The binder, a nanobody, covers a mostly helical surface of a DUF1330 domain-containing protein from Pseudomonadota, where acidic side chains and lysines lie among leucines and a histidine. All structures and binding effects described here are computed, and however reasonable they look, none has been measured.

Target sequence: MSAGYVIAQLKVTNPENYKEYVAKVSEVVKKFGGEYLVRNGEYQVVEGEDNFPRLVIIKFPTYEKALEWYHSDEYKPVKDIRLQNSEGNNIIVKGI

Starting nanobody: EVQLLESGGGEVQPGGSLRLSCAASGFTLSNYEMSWYRQAPGKQREWVSSIETNGQTGYAESVKGRFTISRDNAKNTLYLQMSSLRAEDTAVYYCAREGRDGRTGTYNPEHDVWGQGTLVTVKP

Predicted complex (target, then binder):
Amino acid sequence: MSAGYVIAQLKVTNPENYKEYVAKVSEVVKKFGGEYLVRNGEYQVVEGEDNFPRLVIIKFPTYEKALEWYHSDEYKPVKDIRLQNSEGNNIIVKGI
Amino acid sequence: EVQLLESGGGEVQPGGSLRLSCAASGFTLSNYEMSWYRQAPGKQREWVSSIETNGQTGYAESVKGRFTISRDNAKNTLYLQMSSLRAEDTAVYYCAREGRDGRTGTYNPEHDVWGQGTLVTVKP
């Protein structure tokens, strides 16, 4: 019943190659019921440090659906592009 | 040589239990995210469960509460304990090493390793 949230904080290491990821990922997210809430949105660092300036937040219908998306055969070749052309943190968290 | 060898499949009645094993060789299992996938005849392969390097586990909706992924680092072996089995769980189950370090985002496609699979049949 609780939503699942993907929170990514990334530094793009090859912007040209990363364009392919951006072009392909939305279709897969949508197939698994995901909705972008933040996609490289403007933010301020009010406390702490931030080395990963691209912030993405995606809401999925459930925590399990977000995990299914992340591990899906549909996402794997697209995920590979992101992994090879960025650094950072990516977490999947269960909402309230 | 990096290898994954699944075992423990077989026939079981609905409501029954099986424990699958995946013996890893040529690498240290705990350094990688490890997963179980399954593929029923004529169907797309689907993710079942994963265990991260830090020990966190995740499950597909269809198996959550019935299946438990675990590992024994001393034996370099991954497990999937299956209970309350249903006909729709009939599939070839594959053990996989994910090619990504879950903490750094570093990916090497040569690190994607799959076993040959073990058949689980839940009789109707």

Residues are numbered sequentially along each chain, not by an antibody scheme. Every change is made in the binder, and each mutant is built on and compared with the reference, the best design so far.

## Mutant 1: E52L

Binder E52, in CDR2, has no steady contact with the target. Changing it to leucine is predicted to be helpful, and this mutant becomes the reference. L52 makes no steady contact either. Elsewhere, binder R45 and P109 settle against target D73 and Q84, respectively, and target K76 trades a salt bridge with binder E98 for a hydrogen bond with binder Y107. The benefit may be indirect, perhaps from carrying less negative charge toward an acidic surface.

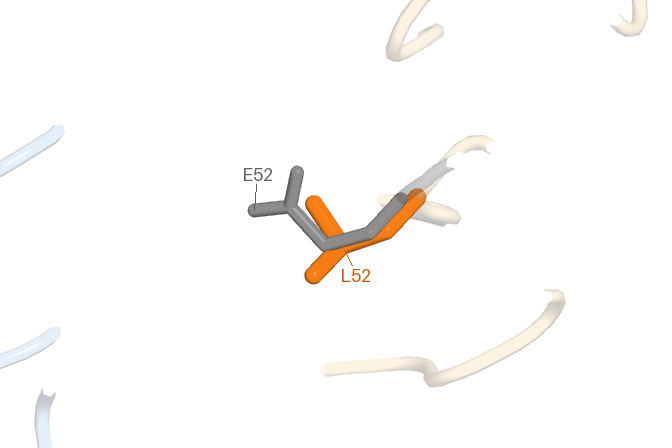
E52L, with the old side chain gray and the new one orange; target residues, blue in close-ups, are too distant to appear here. Each close-up shows one of several predicted models, with close polar atoms joined by dashes; the text goes by what most predictions agree on, which may be fewer bonds.

## Mutant 2: Y107R

In CDR3, Y107 hydrogen-bonds to target K76 and D80 and rests against D80, L83 and Q84. Arginine is predicted to be harmless, and the reference stays. R107 still meets target L83 and forms a salt bridge with D80, which may offset the lost ring contacts.

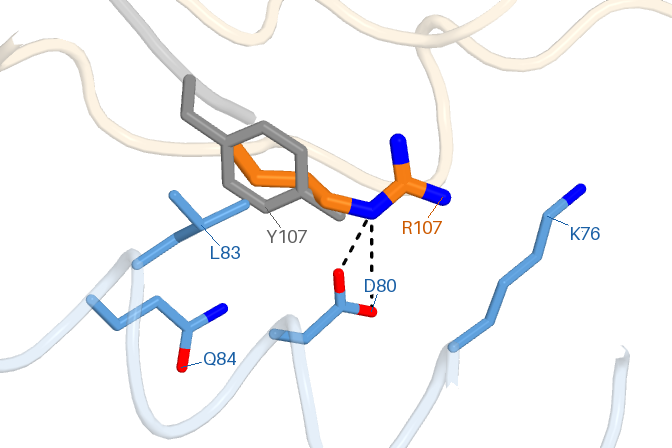
Y107R with target K76, D80, L83 and Q84.

## Mutant 3: G58V

G58, in CDR2, only grazes target L67. With valine, predicted affinity decreases sharply, so glycine stays. V58 presses against L67, and binder Y107 loses its hydrogen bond to target K76. There may be too little room for a side chain here.

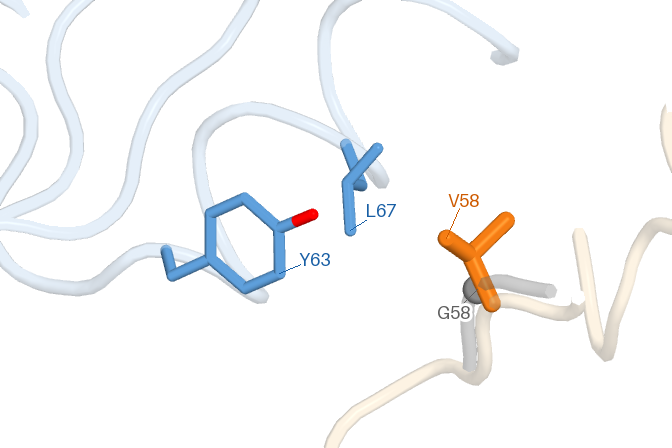
G58V beside target Y63 and L67.

## Mutant 4: R100Y

The CDR3 residue R100 just brushes target L83. Tyrosine leaves predicted affinity about level and is not kept. Y100 finds no steady partner, suggesting that the original contact contributes little.

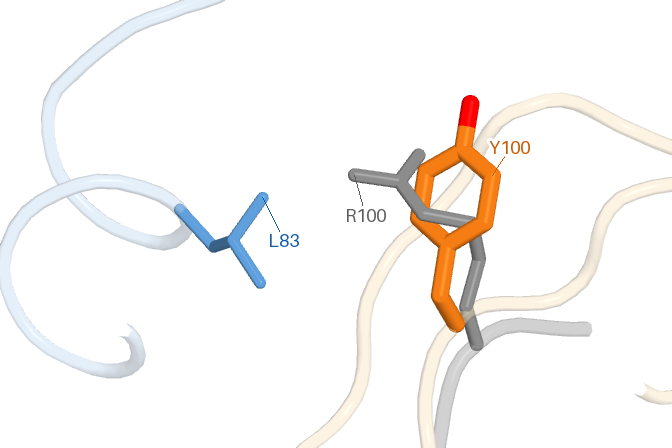
R100Y with target L83.

## Mutant 5: D112Y

D112, in CDR3, forms a salt bridge with target K76 but also sits near the negative charge of target D80. Predicted affinity increases with tyrosine, which joins E52L in the reference. Y112 lies against K76, and binder Y37 gains a hydrogen bond to that lysine, while binder Y107 loses its bonds to K76 and D80. Relief of repulsion and packing along the lysine probably outweigh the lost polar contacts.

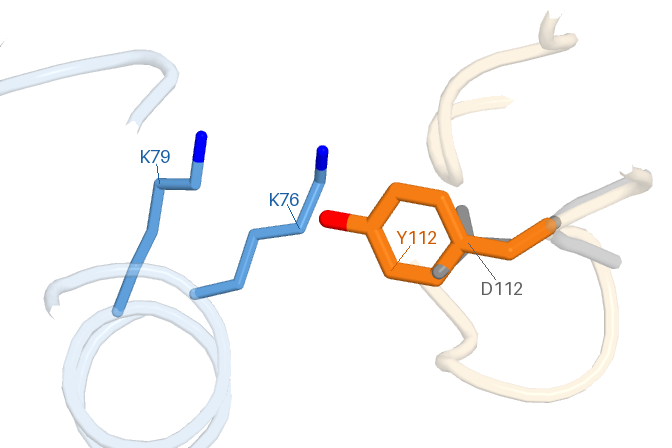
D112Y near target K76 and K79.

## Mutant 6: T106R

T106, also in CDR3, makes no lasting contact with the target. The change to arginine is predicted to be harmless, but is not carried forward. R106 is equally unengaged, which likely explains the lack of effect.

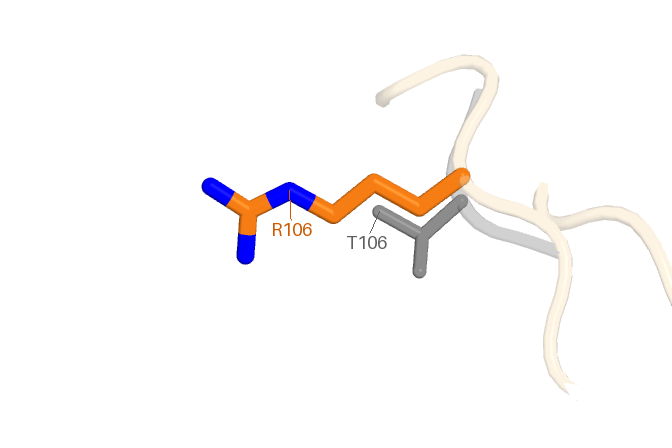
T106R, with no target residue near enough to show.

## Mutant 7: S50T

S50, in CDR2, hydrogen-bonds to target H71. Threonine is predicted to be harmful, and serine remains. T50 touches the histidine without that bond, and binder E33 loses its own bond to H71. These losses may account for the result, although binder Y107 and Y112 gain hydrogen bonds to target D80.

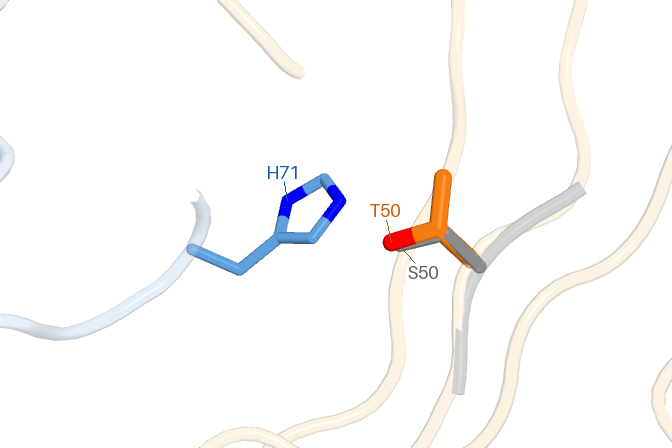
S50T next to target H71.

## Mutant 8: Y112F

Binder Y112 rests on target K76. When it becomes phenylalanine, predicted affinity decreases greatly, and the reference holds. F112 still lies against K76, and binder Y107 gains a hydrogen bond to target D80. The tyrosine hydroxyl seems to matter, but the contacts do not show why.

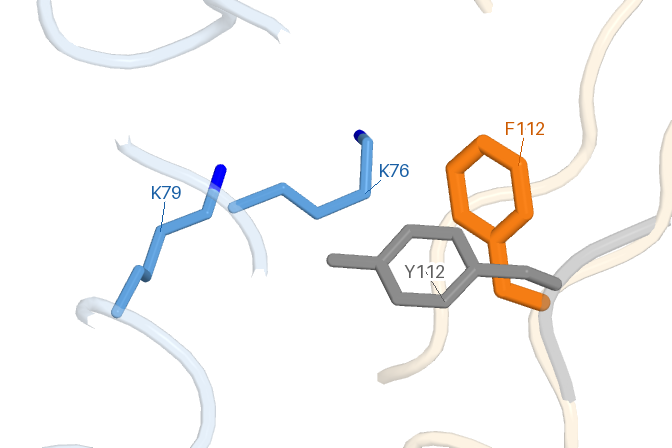
Y112F with target K76 and K79.

## Mutant 9: S50I

Isoleucine replaces binder S50, a hydrogen-bond partner of target H71. Predicted affinity is essentially unchanged, so serine stays. I50 scarcely reaches H71, and the bond from binder E33 to H71 also disappears. Lost hydrogen bonds alone therefore seem insufficient to explain mutant 7.

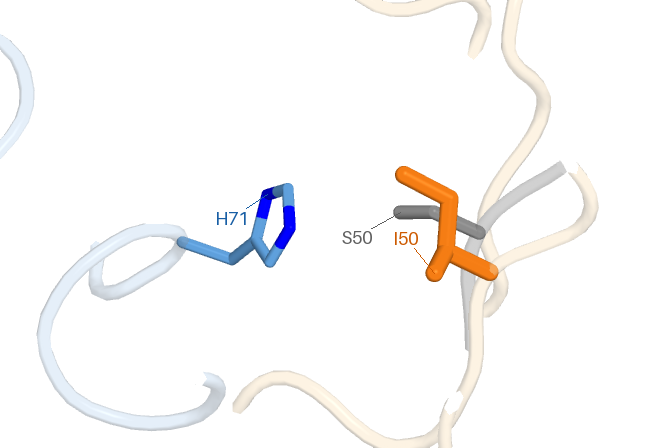
S50I beside target H71.

## Mutant 10: Y107E

In the current reference, binder Y107 lies against target D80 and L83. A glutamate here is predicted to be harmful and is dropped. E107 keeps the L83 contact but brings a negative charge close to D80. Repulsion is a likely cause, consistent with arginine being tolerated.

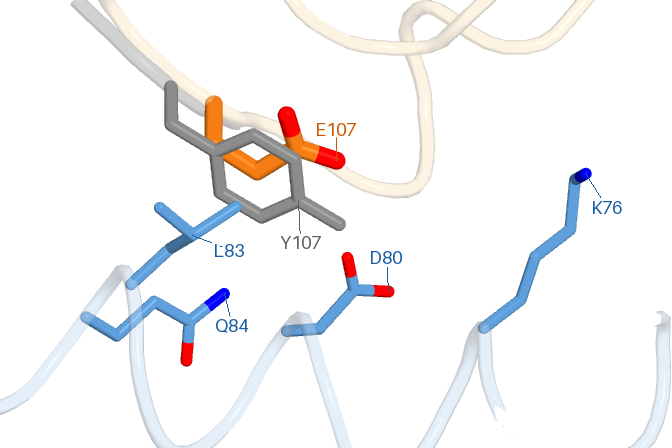
Y107E among target K76, D80, L83 and Q84.

## Mutant 11: G58V

Binder G58, still in faint contact with target L67, becomes valine in a reference that now includes D112Y. Predicted affinity decreases, though less steeply than in mutant 3, and glycine is retained. V58 again leans on L67, so closer contact apparently fails to repay the cost of fitting it in.

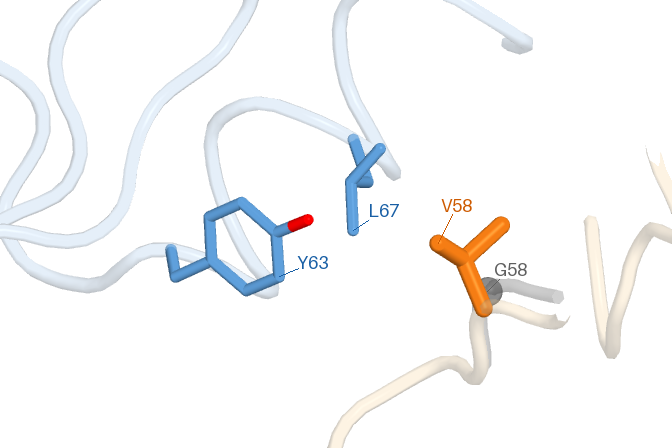
G58V with target Y63 and L67.

## Mutant 12: E98S

E98, in CDR3, has a salt bridge to target K76 in the current reference. Serine is predicted to be helpful and is carried forward with E52L+D112Y. S98 has no steady target contact, and binder Y37 loses its hydrogen bond to K76. However, binder S50 now fits against target H71, and binder Y107 regains its bond to target D80. A small, neutral residue may let the surrounding interface settle better.

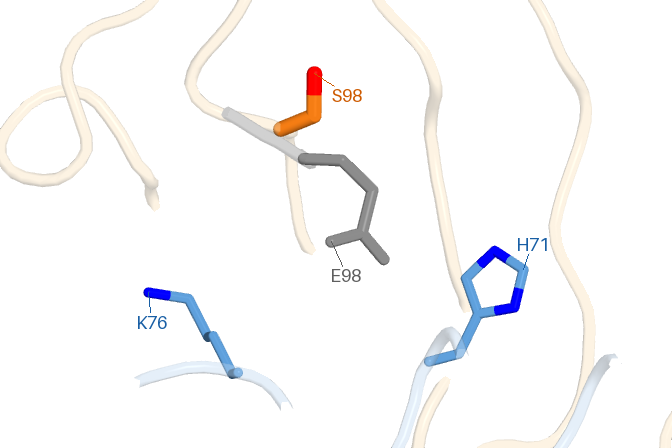
E98S near target H71 and K76.

## Mutant 13: Y112K

Lysine takes the place of binder Y112, which lies along target K76. Predicted affinity decreases, leaving the reference as it is. K112 forms a salt bridge with target D80, while K76 now contacts binder Y37 and comes near the positive charge of binder R45. As with aspartate, a salt bridge appears to be a poor substitute for the tyrosine.

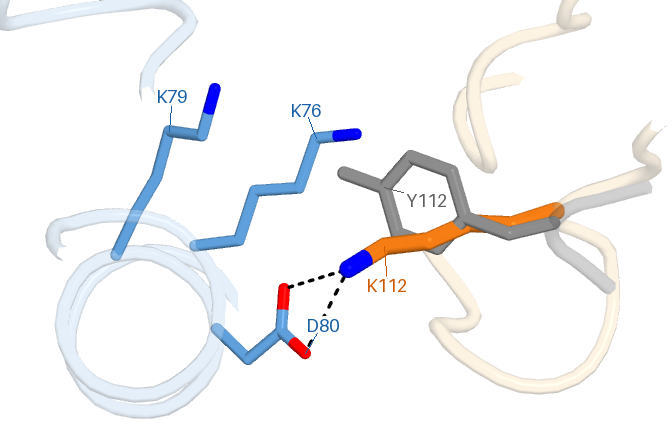
Y112K with target K76, K79 and D80.

## Mutant 14: G58I

Binder G58, at the edge of contact with target L67, changes to isoleucine. This is predicted to be very harmful and is not adopted. I58 sits against L67, and binder S50 loses both its packing and its hydrogen bond with target H71. The bulk may push this part of CDR2 away from the helix.

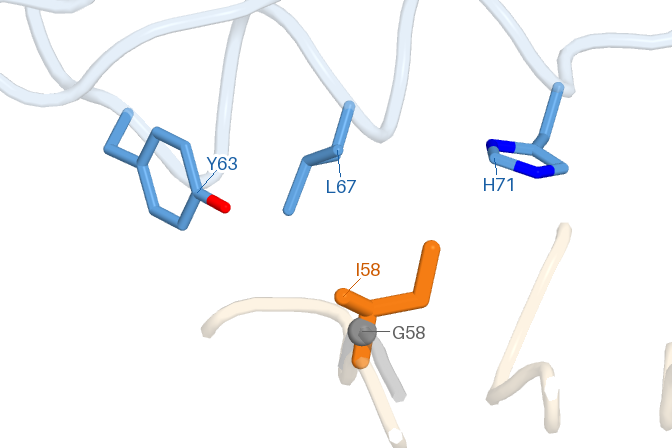
G58I beside target Y63, L67 and H71.

## Mutant 15: P109S

P109, in CDR3, nestles against target D80 and Q84. With serine, predicted affinity decreases, so proline stays. S109 touches target K76 and hydrogen-bonds to D80, including through the backbone. These bonds apparently cannot replace the proline's packing or its stiffening of the loop.

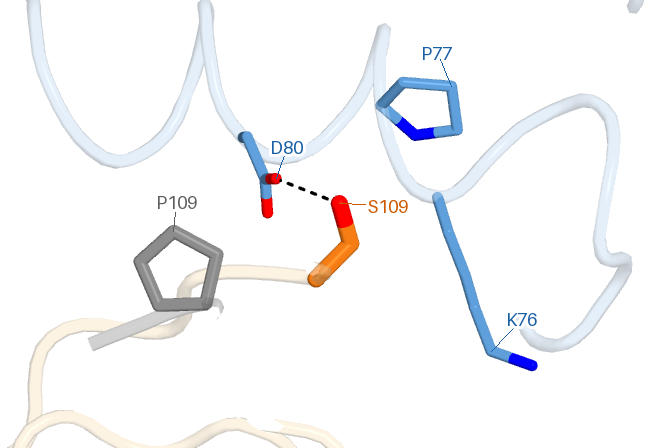
P109S with target K76, P77 and D80, the old binder overlaid on the new pose.

## Mutant 16: R100F

Binder R100 has only a glancing contact with target L83. Phenylalanine is predicted to be harmless, and the reference keeps arginine. F100 does lie against L83, but this contact seems to add little.

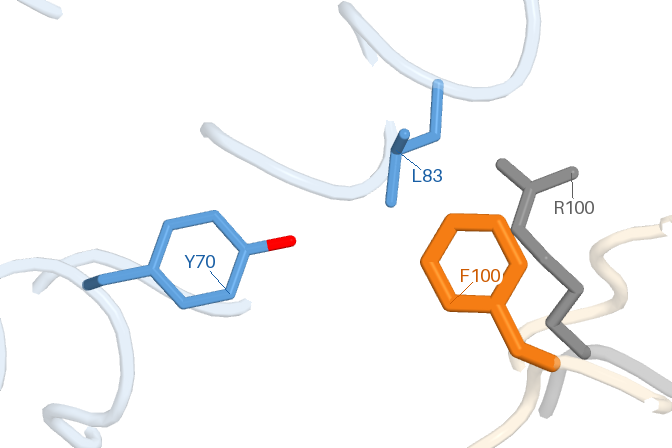
R100F near target Y70 and L83.

## Mutant 17: G58N

Asparagine puts a polar side chain at binder G58, which lightly touches target L67. Predicted affinity decreases steeply, and the change is discarded. No reliable pose emerges, so new contacts cannot be assigned. Together with valine and isoleucine, this suggests a need for glycine's small size or backbone freedom.

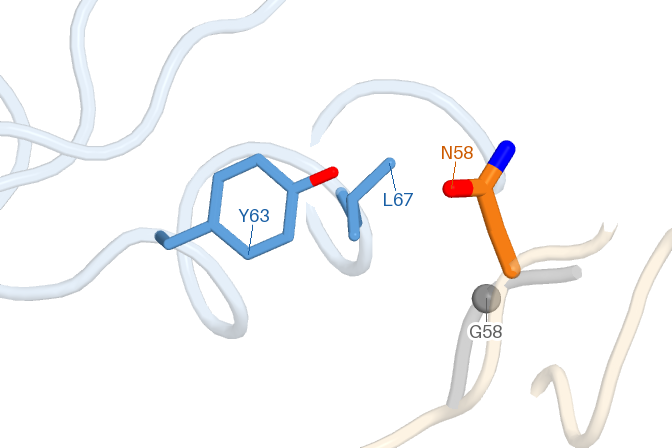
G58N with target Y63 and L67.

## Mutant 18: P109N

Binder P109, resting on target D80 and Q84, becomes asparagine. The change is predicted to be harmful and is left out. N109 retains the D80 contact but loses Q84. Serine also loses Q84, supporting a role for proline's shape or rigidity.

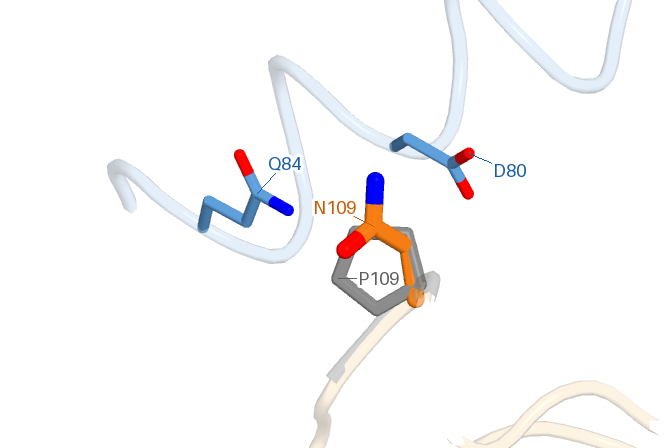
P109N beside target D80 and Q84.

## Mutant 19: S50T

With E98S in place, binder S50 both hydrogen-bonds to target H71 and sits against it. Threonine is predicted to be harmless in this setting, and the reference stands. T50 keeps the packing, but neither it nor binder E33 bonds to H71. The same losses occur in mutant 7, so they do not explain the differing outcomes.

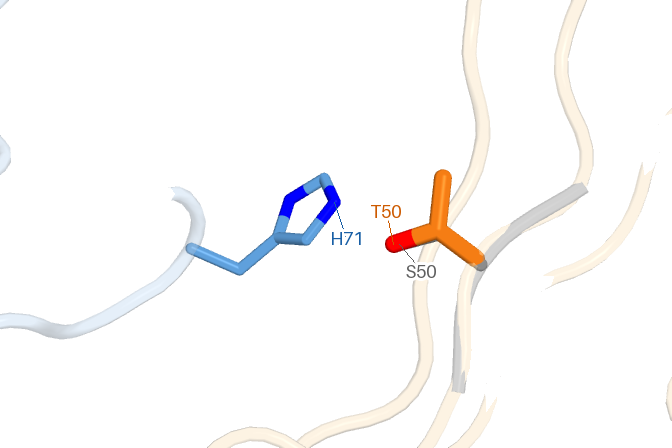
S50T with target H71.

## The resulting design

The best design is mutant 12, E52L+E98S+D112Y, with a confidently modelled interface and predicted affinity far above that of the start.

Its sequence: EVQLLESGGGEVQPGGSLRLSCAASGFTLSNYEMSWYRQAPGKQREWVSSILTNGQTGYAESVKGRFTISRDNAKNTLYLQMSSLRAEDTAVYYCARSGRDGRTGTYNPEHYVWGQGTLVTVKP

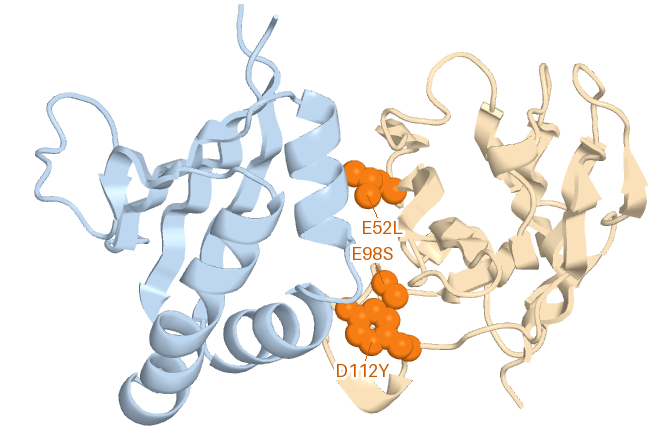
The whole final complex, with the target pale blue, the binder pale orange and side chains that differ from the start as orange spheres.

On one side of the modelled interface, binder E33, Y37 and S50 hydrogen-bond to target H71, with Y37 reaching its backbone, and binder W47 covers target L67, E68 and H71. Binder A60 and E61 lie against target E68 and E64, respectively, while binder R45 and K64 form salt bridges with target D73 and E64. Of these binder positions only 50 is varied, and neither alternative improves on serine.

On the other side, the predictions favor rings in CDR3: tyrosine rather than phenylalanine or a charged residue at 112, against target K76, and proline at 109, against target D80 and Q84. Position 107 takes tyrosine or arginine against target D80 and L83. Leucine at binder position 52 and serine at 98 are preferred to glutamate, while 100 and 106 tolerate the changes tried.

The predictions argue against acidic side chains near target D80, against replacing binder G58, and against giving up Y112 or P109 for an extra salt bridge or hydrogen bond.